# Reading a nanobody interface with an HPF/RaiA family protein

The target, an HPF/RaiA family ribosome-associated protein from a Saprospiraceae bacterium, or possibly one domain of it: MMTVSIQSVHFDADQKLLNYIESKVQSLSRLLKGHKIHARIVLRLEKVSRIQDKIVEIIVDLPKKTCIAKSINKSFDKALAEALGSLKMQARKHMDKLQNE

The starting nanobody, our binder: QVQLQESGGGVVGPGGSLRLACAFSGRTKDIVSGAWFRQTPGEERDFVAAISWSDGSASYGDFVEGRFTITRDNAKNTVNLQMNFLKPEDTADYYCAARVMEQEPIYTIYWGQGTQVTVSS

Co-folded model of the target and the binder:
Amino acid sequence: MMTVSIQSVHFDADQKLLNYIESKVQSLSRLLKGHKIHARIVLRLEKVSRIQDKIVEIIVDLPKKTCIAKSINKSFDKALAEALGSLKMQARKHMDKLQNE
Amino acid sequence: QVQLQESGGGVVGPGGSLRLACAFSGRTKDIVSGAWFRQTPGEERDFVAAISWSDGSASYGDFVEGRFTITRDNAKNTVNLQMNFLKPEDTADYYCAARVMEQEPIYTIYWGQGTQVTVSS
Repeated sequence: MMTVSIQSVHFDADQKLLNYIESKVQSLSRLLKGHKIHARIVLRLEKVSRIQDKIVEIIVDLPKKTCIAKSINKSFDKALAEALGSLKMQARKHMDKLQNE
Repeated sequence: QVQLQESGGGVVGPGGSLRLACAFSGRTKDIVSGAWFRQTPGEERDFVAAISWSDGSASYGDFVEGRFTITRDNAKNTVNLQMNFLKPEDTADYYCAARVMEQEPIYTIYWGQGTQVTVSS
């Protein structure tokens, strides 16, 4: 039902982080039951400020829309949580709109 | 492209044992690791164990505490989880997973449908 691709850009993500991401992104499937979903998770280390350099981007293809959320934080788990929250809000709004059509 | 079929779930008393199996089919050439996760209703999915396809090295979630052993059979494309000294808190749906390399460093995780393990007296 849901497939997830994960990429760490120009760094080696440790296995504990990858296991964590894999566990957390399953929450997307609860919002989008009945639809086939592909999500892409992109992890980057990019120094944007003195303390914020962990970037998580989530790209999800929905019917008639691609939802994208990108967050930067000082840890990947916080960046992931922020990006997931934003993506779920976008996806719920879009799926509600499709249901009213 | 990778199909996963779990088996071996069931009901067991505390302190008992179960052996879960997962068979992979389809695009199996690019599998780089097999894994098990578990989930109870209303909770987030937890990492249980993973095993590397190339060298057989294994990793476990902290809650395992030496009670589970993950093994693999590359020729049969199977991953097994031996679970010993089971506790009521191990009750969950157990999902096998395959990590498939698309183009390094991009991988895709594929999930099975899950098998229920219930530990009750």

The site spans a target strand (M2 to S8), a loop (F11, D12) and a helical face (Q15 to R30). The binder's CDR3 pairs with the strand, while its framework rests against the helix. Numbering runs sequentially along each chain, without an antibody scheme.

All structures and outcomes here are model predictions, plausible but unverified. Each candidate changes one binder residue in the best design so far and is compared with that design.

## Y107W

Q: In CDR3, Y107 pairs backbones with target I6, packs against I6, L18 and E22, and hydrogen-bonds to E22. True or false: Y107W would boost predicted affinity.

A: False; it drops sharply. No reliable pose emerges, perhaps because tryptophan is too bulky to fit between strand and helix.

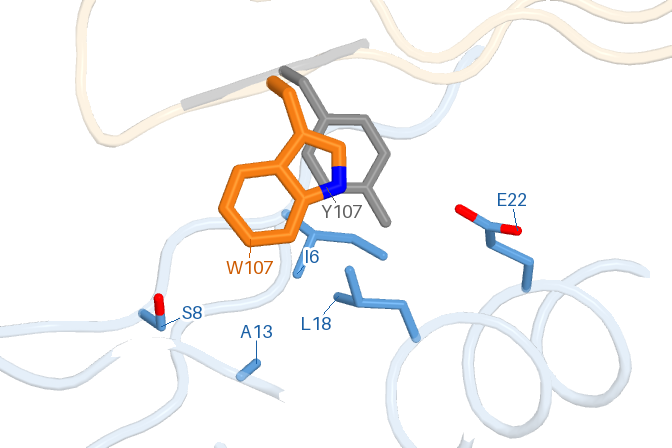
Y107W near target I6, L18 and E22, with the old side chain gray, the new one orange and target residues blue. These views use one predicted model apiece and draw its polar contacts as dashes; the text counts only contacts that most of the models share.

## P105G

Q: P105, in CDR3, only grazes target I6, Q7 and S8. What does P105G do to modelled binding?

A: It badly impairs it, leaving the binder without a trustworthy placement. Glycine may make the loop too flexible.

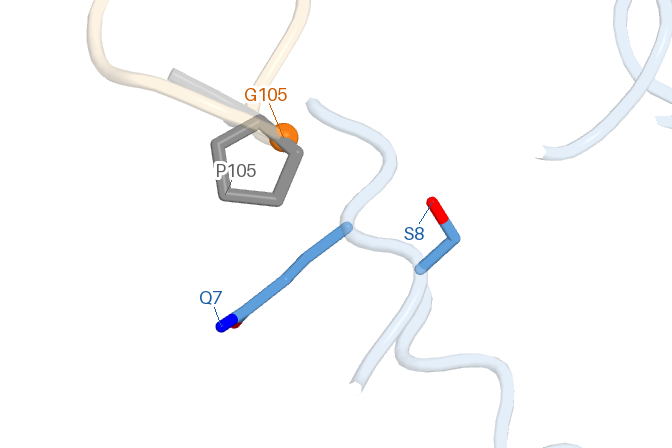
P105G beside target Q7 and S8.

## Y107N

Q: Does Y107N, removing the ring against target I6, L18 and E22, improve or worsen predicted binding?

A: It worsens it greatly, and the pose becomes uncertain. Small, polar asparagine probably cannot replace the ring's packing.

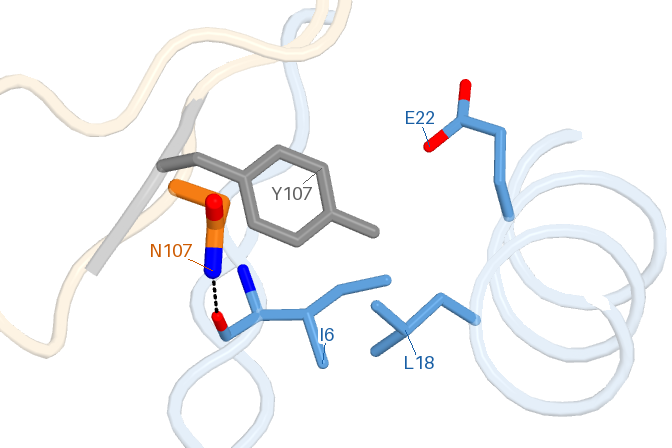
Y107N with target I6, L18 and E22.

## P105N

Q: P105N replaces the proline that brushes the target strand. Is it predicted to be affinity-enhancing, affinity-reducing or affinity-neutral?

A: Affinity-enhancing, and we keep it. N105 pairs backbones with target S8 and hydrogen-bonds to D12 and the F11 backbone. Unlike proline, asparagine has a backbone NH and a polar side chain, which likely extend the interface. Binder R99 also gains target Q15 and L18, though Y107 loses some contacts.

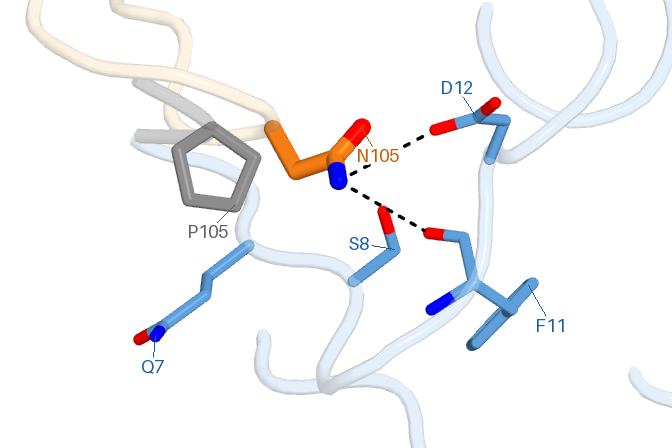
P105N among target Q7, S8, F11 and D12.

## I109T

Q: I109, in CDR3, pairs backbones with target V4 and packs against V4, I6 and E22. True or false: I109T would raise computed affinity.

A: False; it falls steeply. Threonine keeps the pairing and hydrogen-bonds to target E22, but the V4 and I6 packing goes, as does binder R99's salt bridge to E22. This spot seems to need hydrophobic bulk.

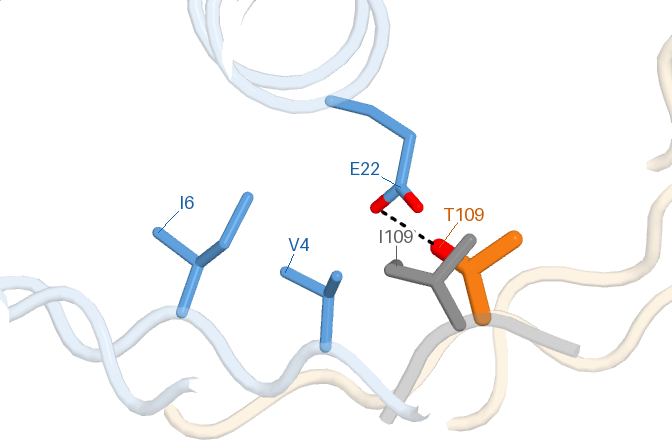
I109T near target V4, I6 and E22.

## I109R

Q: How does I109R, putting a charge where isoleucine meets target V4, I6 and E22, affect predicted binding?

A: It impairs it. Arginine adds a salt bridge to target E22 and a hydrogen bond to N19, which apparently cannot repay the lost packing on V4 and I6.

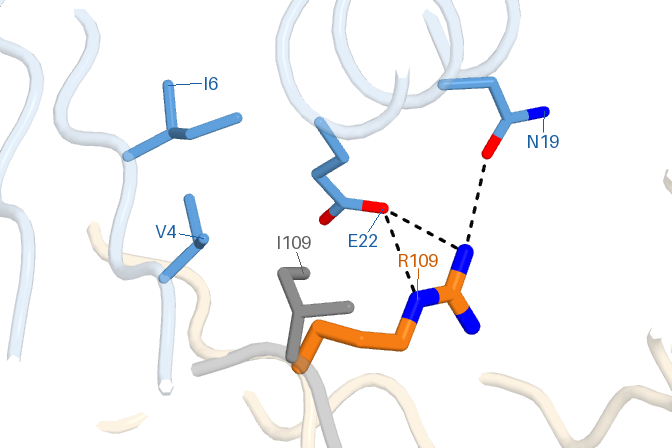
I109R with target V4, I6, N19 and E22.

## I109G

Q: I109G removes the side chain touching target V4, I6 and E22. Is modelled binding better or worse?

A: Worse. Here only the backbone pairing with target V4 survives, again suggesting that the packing matters. The contacts do not explain why glycine costs less than threonine.

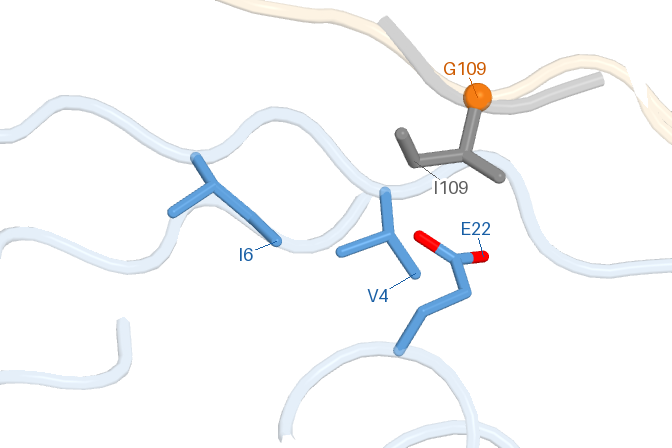
I109G beside target V4, I6 and E22.

## I106F

Q: I106, in CDR3, rests against target Q7. Would you categorise I106F as enhancing, reducing or neutral for predicted affinity?

A: Enhancing, so it joins P105N. Phenylalanine reaches both target S5 and Q7, and its broad ring likely covers more of the strand.

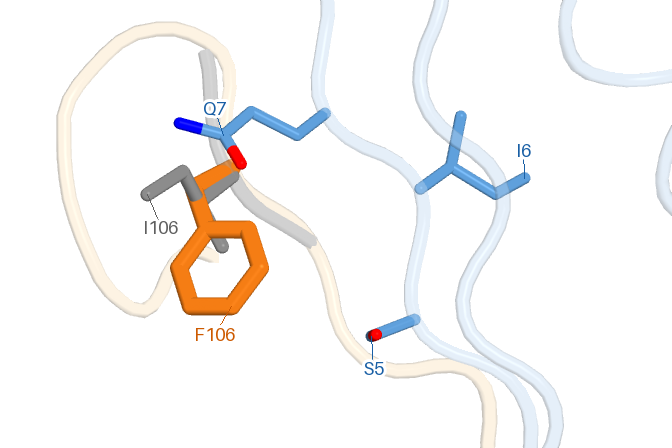
I106F along target S5, I6 and Q7.

## Y107K

Q: Y107 now pairs backbones with target I6 and packs against L18. True or false: Y107K would strengthen predicted binding.

A: False; it weakens greatly. The pairing holds, but the L18 packing is lost and framework contacts shift along the helix. Flexible, charged lysine seems a poor partner for leucine.

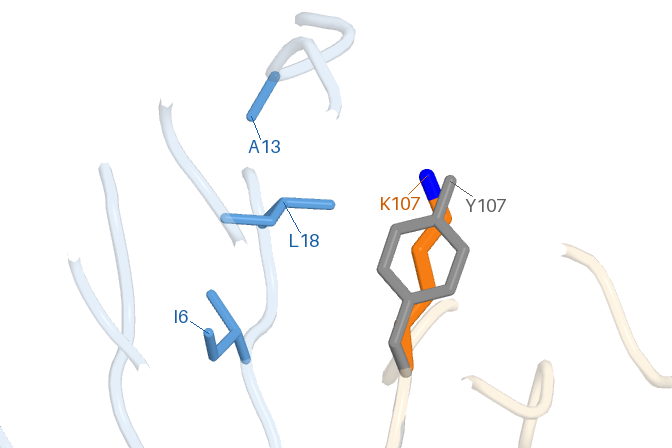
Y107K near target I6, A13 and L18.

## R99N

Q: In CDR3, R99 hydrogen-bonds to target Q15 and N19, packs against L18 and forms a salt bridge with E22. Explain what R99N does to computed binding.

A: It severely impairs it, and no dependable pose is found. Asparagine presumably lacks the reach and charge for those contacts.

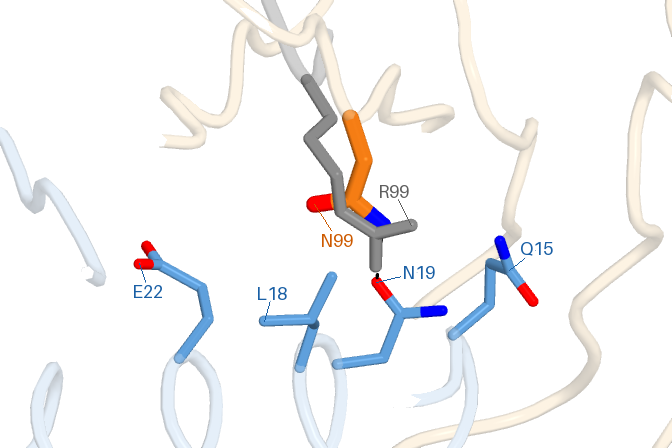
R99N facing target Q15, L18, N19 and E22.

## F106T

Q: F106 covers target S5 and Q7. Can you tell whether F106T improves or worsens predicted binding?

A: It worsens it. Threonine touches only target Q7, as isoleucine did, supporting the idea that the ring's wider coverage helps.

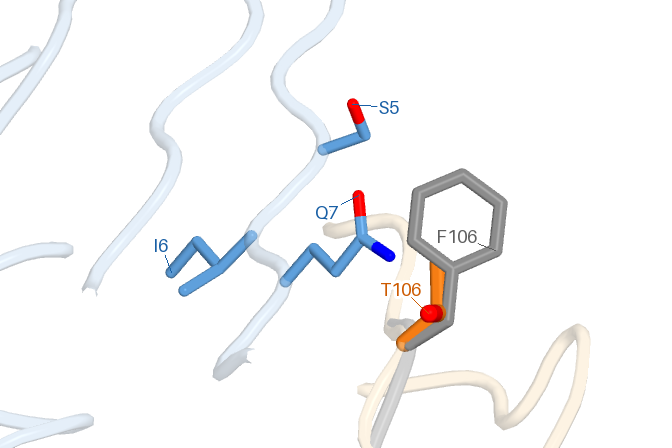
F106T along target S5, I6 and Q7.

## Y107N

Q: With N105 and F106 present, Y107N replaces the ring against target L18. Is its predicted effect on affinity enhancing, reducing or neutral?

A: Strongly reducing, again without a credible pose. The improved neighbours apparently cannot make up for the ring.

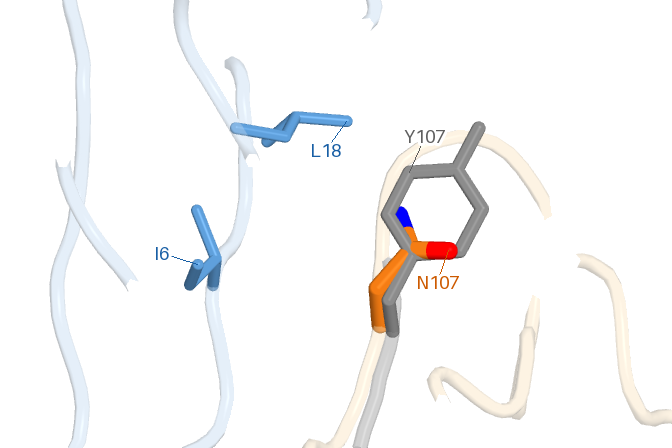
Y107N beside target I6 and L18.

## N105G

Q: N105 pairs backbones with target S8 and hydrogen-bonds to F11 and D12. True or false: N105G would boost modelled affinity.

A: False; it drops sharply. Only the S8 pairing remains, so a backbone NH alone seems insufficient. The lost bonds and added flexibility may both contribute.

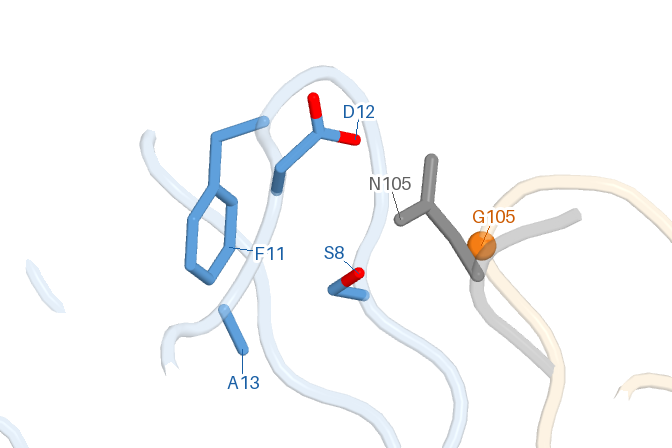
N105G among target S8, F11, D12 and A13.

## R99I

Q: R99I puts a hydrophobic side chain where arginine engages target Q15, L18, N19 and E22. What happens to predicted binding?

A: It suffers badly. Isoleucine packs against target L18 and E22 but makes none of arginine's polar contacts, and binder N105 loses its bonds to F11 and D12. Packing alone appears inadequate.

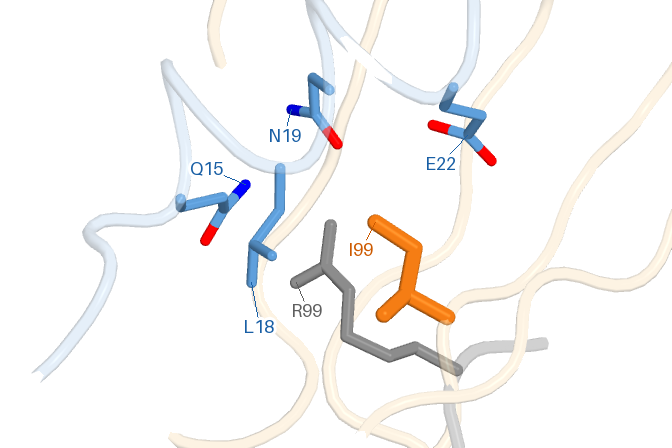
R99I facing target Q15, L18, N19 and E22.

## Y107F

Q: Y107 pairs with target I6 and leans on L18. Does Y107F improve or worsen computed binding?

A: Neither; it looks neutral, and tyrosine stays. Phenylalanine keeps both contacts, suggesting that the ring matters more than the hydroxyl in this design.

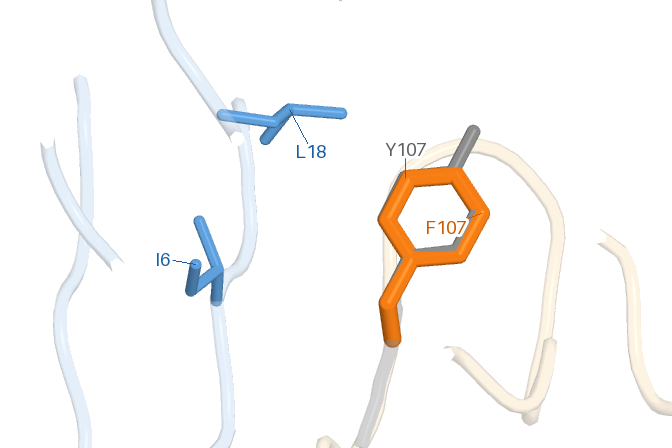
Y107F beside target I6 and L18.

## R99F

Q: R99F sets a ring in place of the arginine spanning target Q15 to E22. How would you categorise its predicted effect on affinity?

A: Strongly reducing, with no convincing pose. Bulk probably cannot substitute for charge and hydrogen bonding.

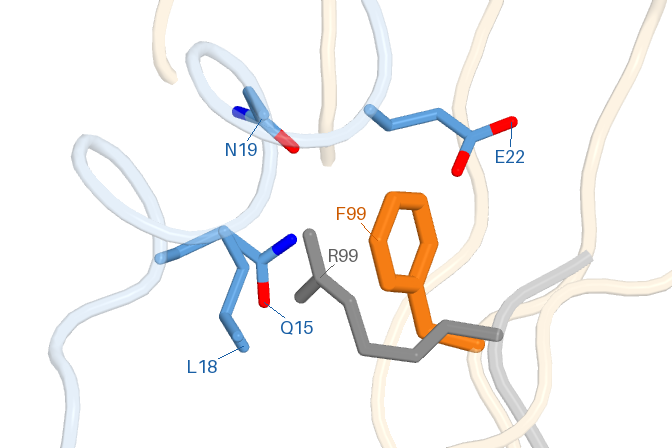
R99F facing target Q15, L18, N19 and E22.

## S33R

Q: S33, in CDR1, makes no lasting target contact. True or false: S33R would raise predicted affinity.

A: True, and it is carried forward. Arginine hydrogen-bonds to target N19 and forms a second salt bridge with E22, likely reaching partners too distant for serine. Binder Y107 also regains its packing on target I6.

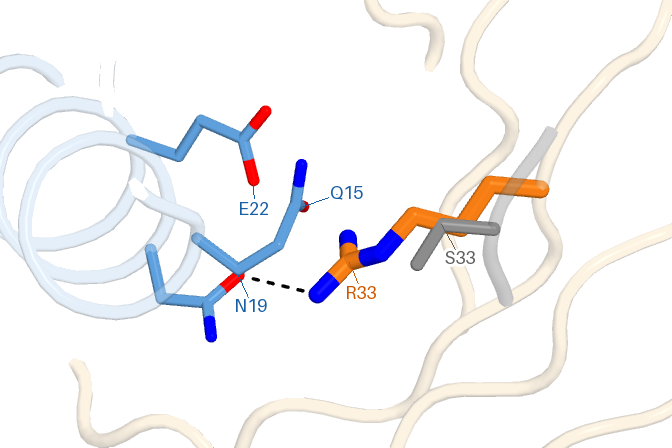
S33R near target Q15, N19 and E22.

## R33T

Q: R33 engages target N19 and E22. Explain what R33T does to modelled binding.

A: It impairs it. Threonine loses both contacts and merely skims target Q15, while binder Y107 loses side-chain contacts with target I6 and E22. Length and charge both seem useful here.

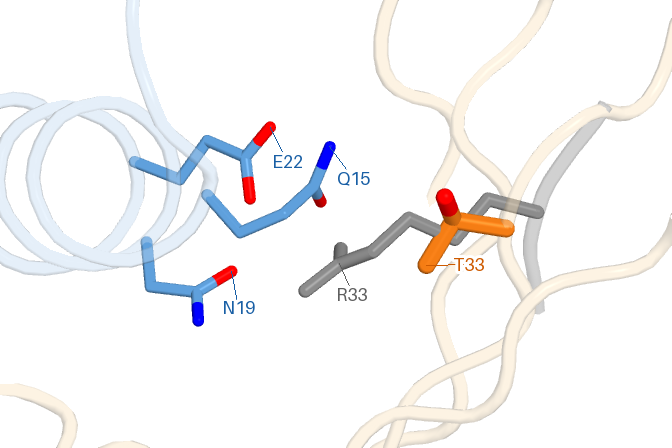
R33T near target Q15, N19 and E22.

## R99I

Q: R99 still contacts target Q15, L18, N19 and E22, with R33 now sharing the last two. Does R99I improve or worsen predicted binding?

A: It worsens it greatly, and the model cannot place the binder reliably. R33 apparently cannot stand in for R99.

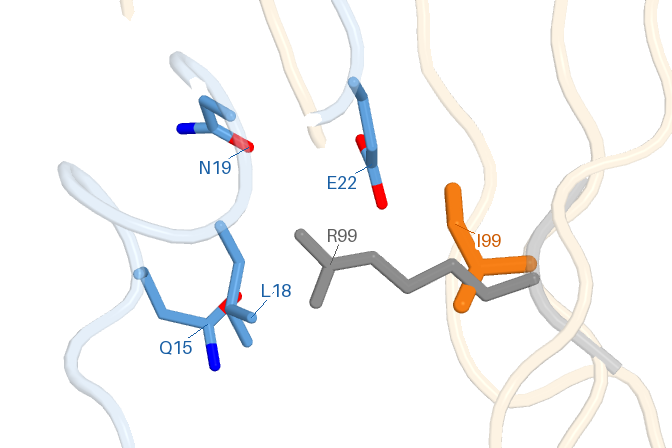
R99I overlaid on the earlier design's pose, with target Q15, L18, N19 and E22.

## What this target wants

The best design overall carries S33R/P105N/I106F: QVQLQESGGGVVGPGGSLRLACAFSGRTKDIVRGAWFRQTPGEERDFVAAISWSDGSASYGDFVEGRFTITRDNAKNTVNLQMNFLKPEDTADYYCAARVMEQENFYTIYWGQGTQVTVSS

Its interface is confidently modelled, and it is predicted to bind far better than the starting nanobody.

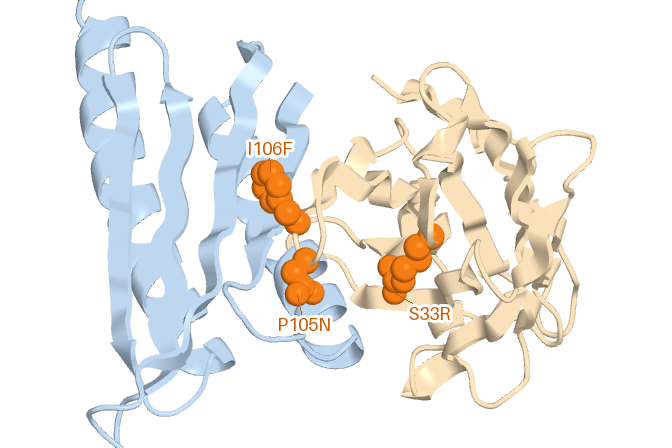
The final complex, with the target pale blue, the binder pale orange and the changed side chains as orange spheres.

Along the target strand, the predictions favor CDR3 backbone pairing through binder positions 105, 107 and 109. They favor asparagine at 105 to reach target D12, a broad ring at 106 over S5 and Q7, tyrosine or phenylalanine at 107 against L18, and hydrophobic isoleucine at 109 against V4.

On the helix, they favor arginines at binder positions 33 and 99, both engaging target N19 and E22. Framework residues F37, E44, R45, F47 and W111 also contact this face, though none is tested.

They disfavor glycine at 105, threonine at 33 or 106, an oversized or non-aromatic residue at 107, and uncharged replacements for R99. Giving up the packing at 109 also looks costly, even in exchange for a salt bridge.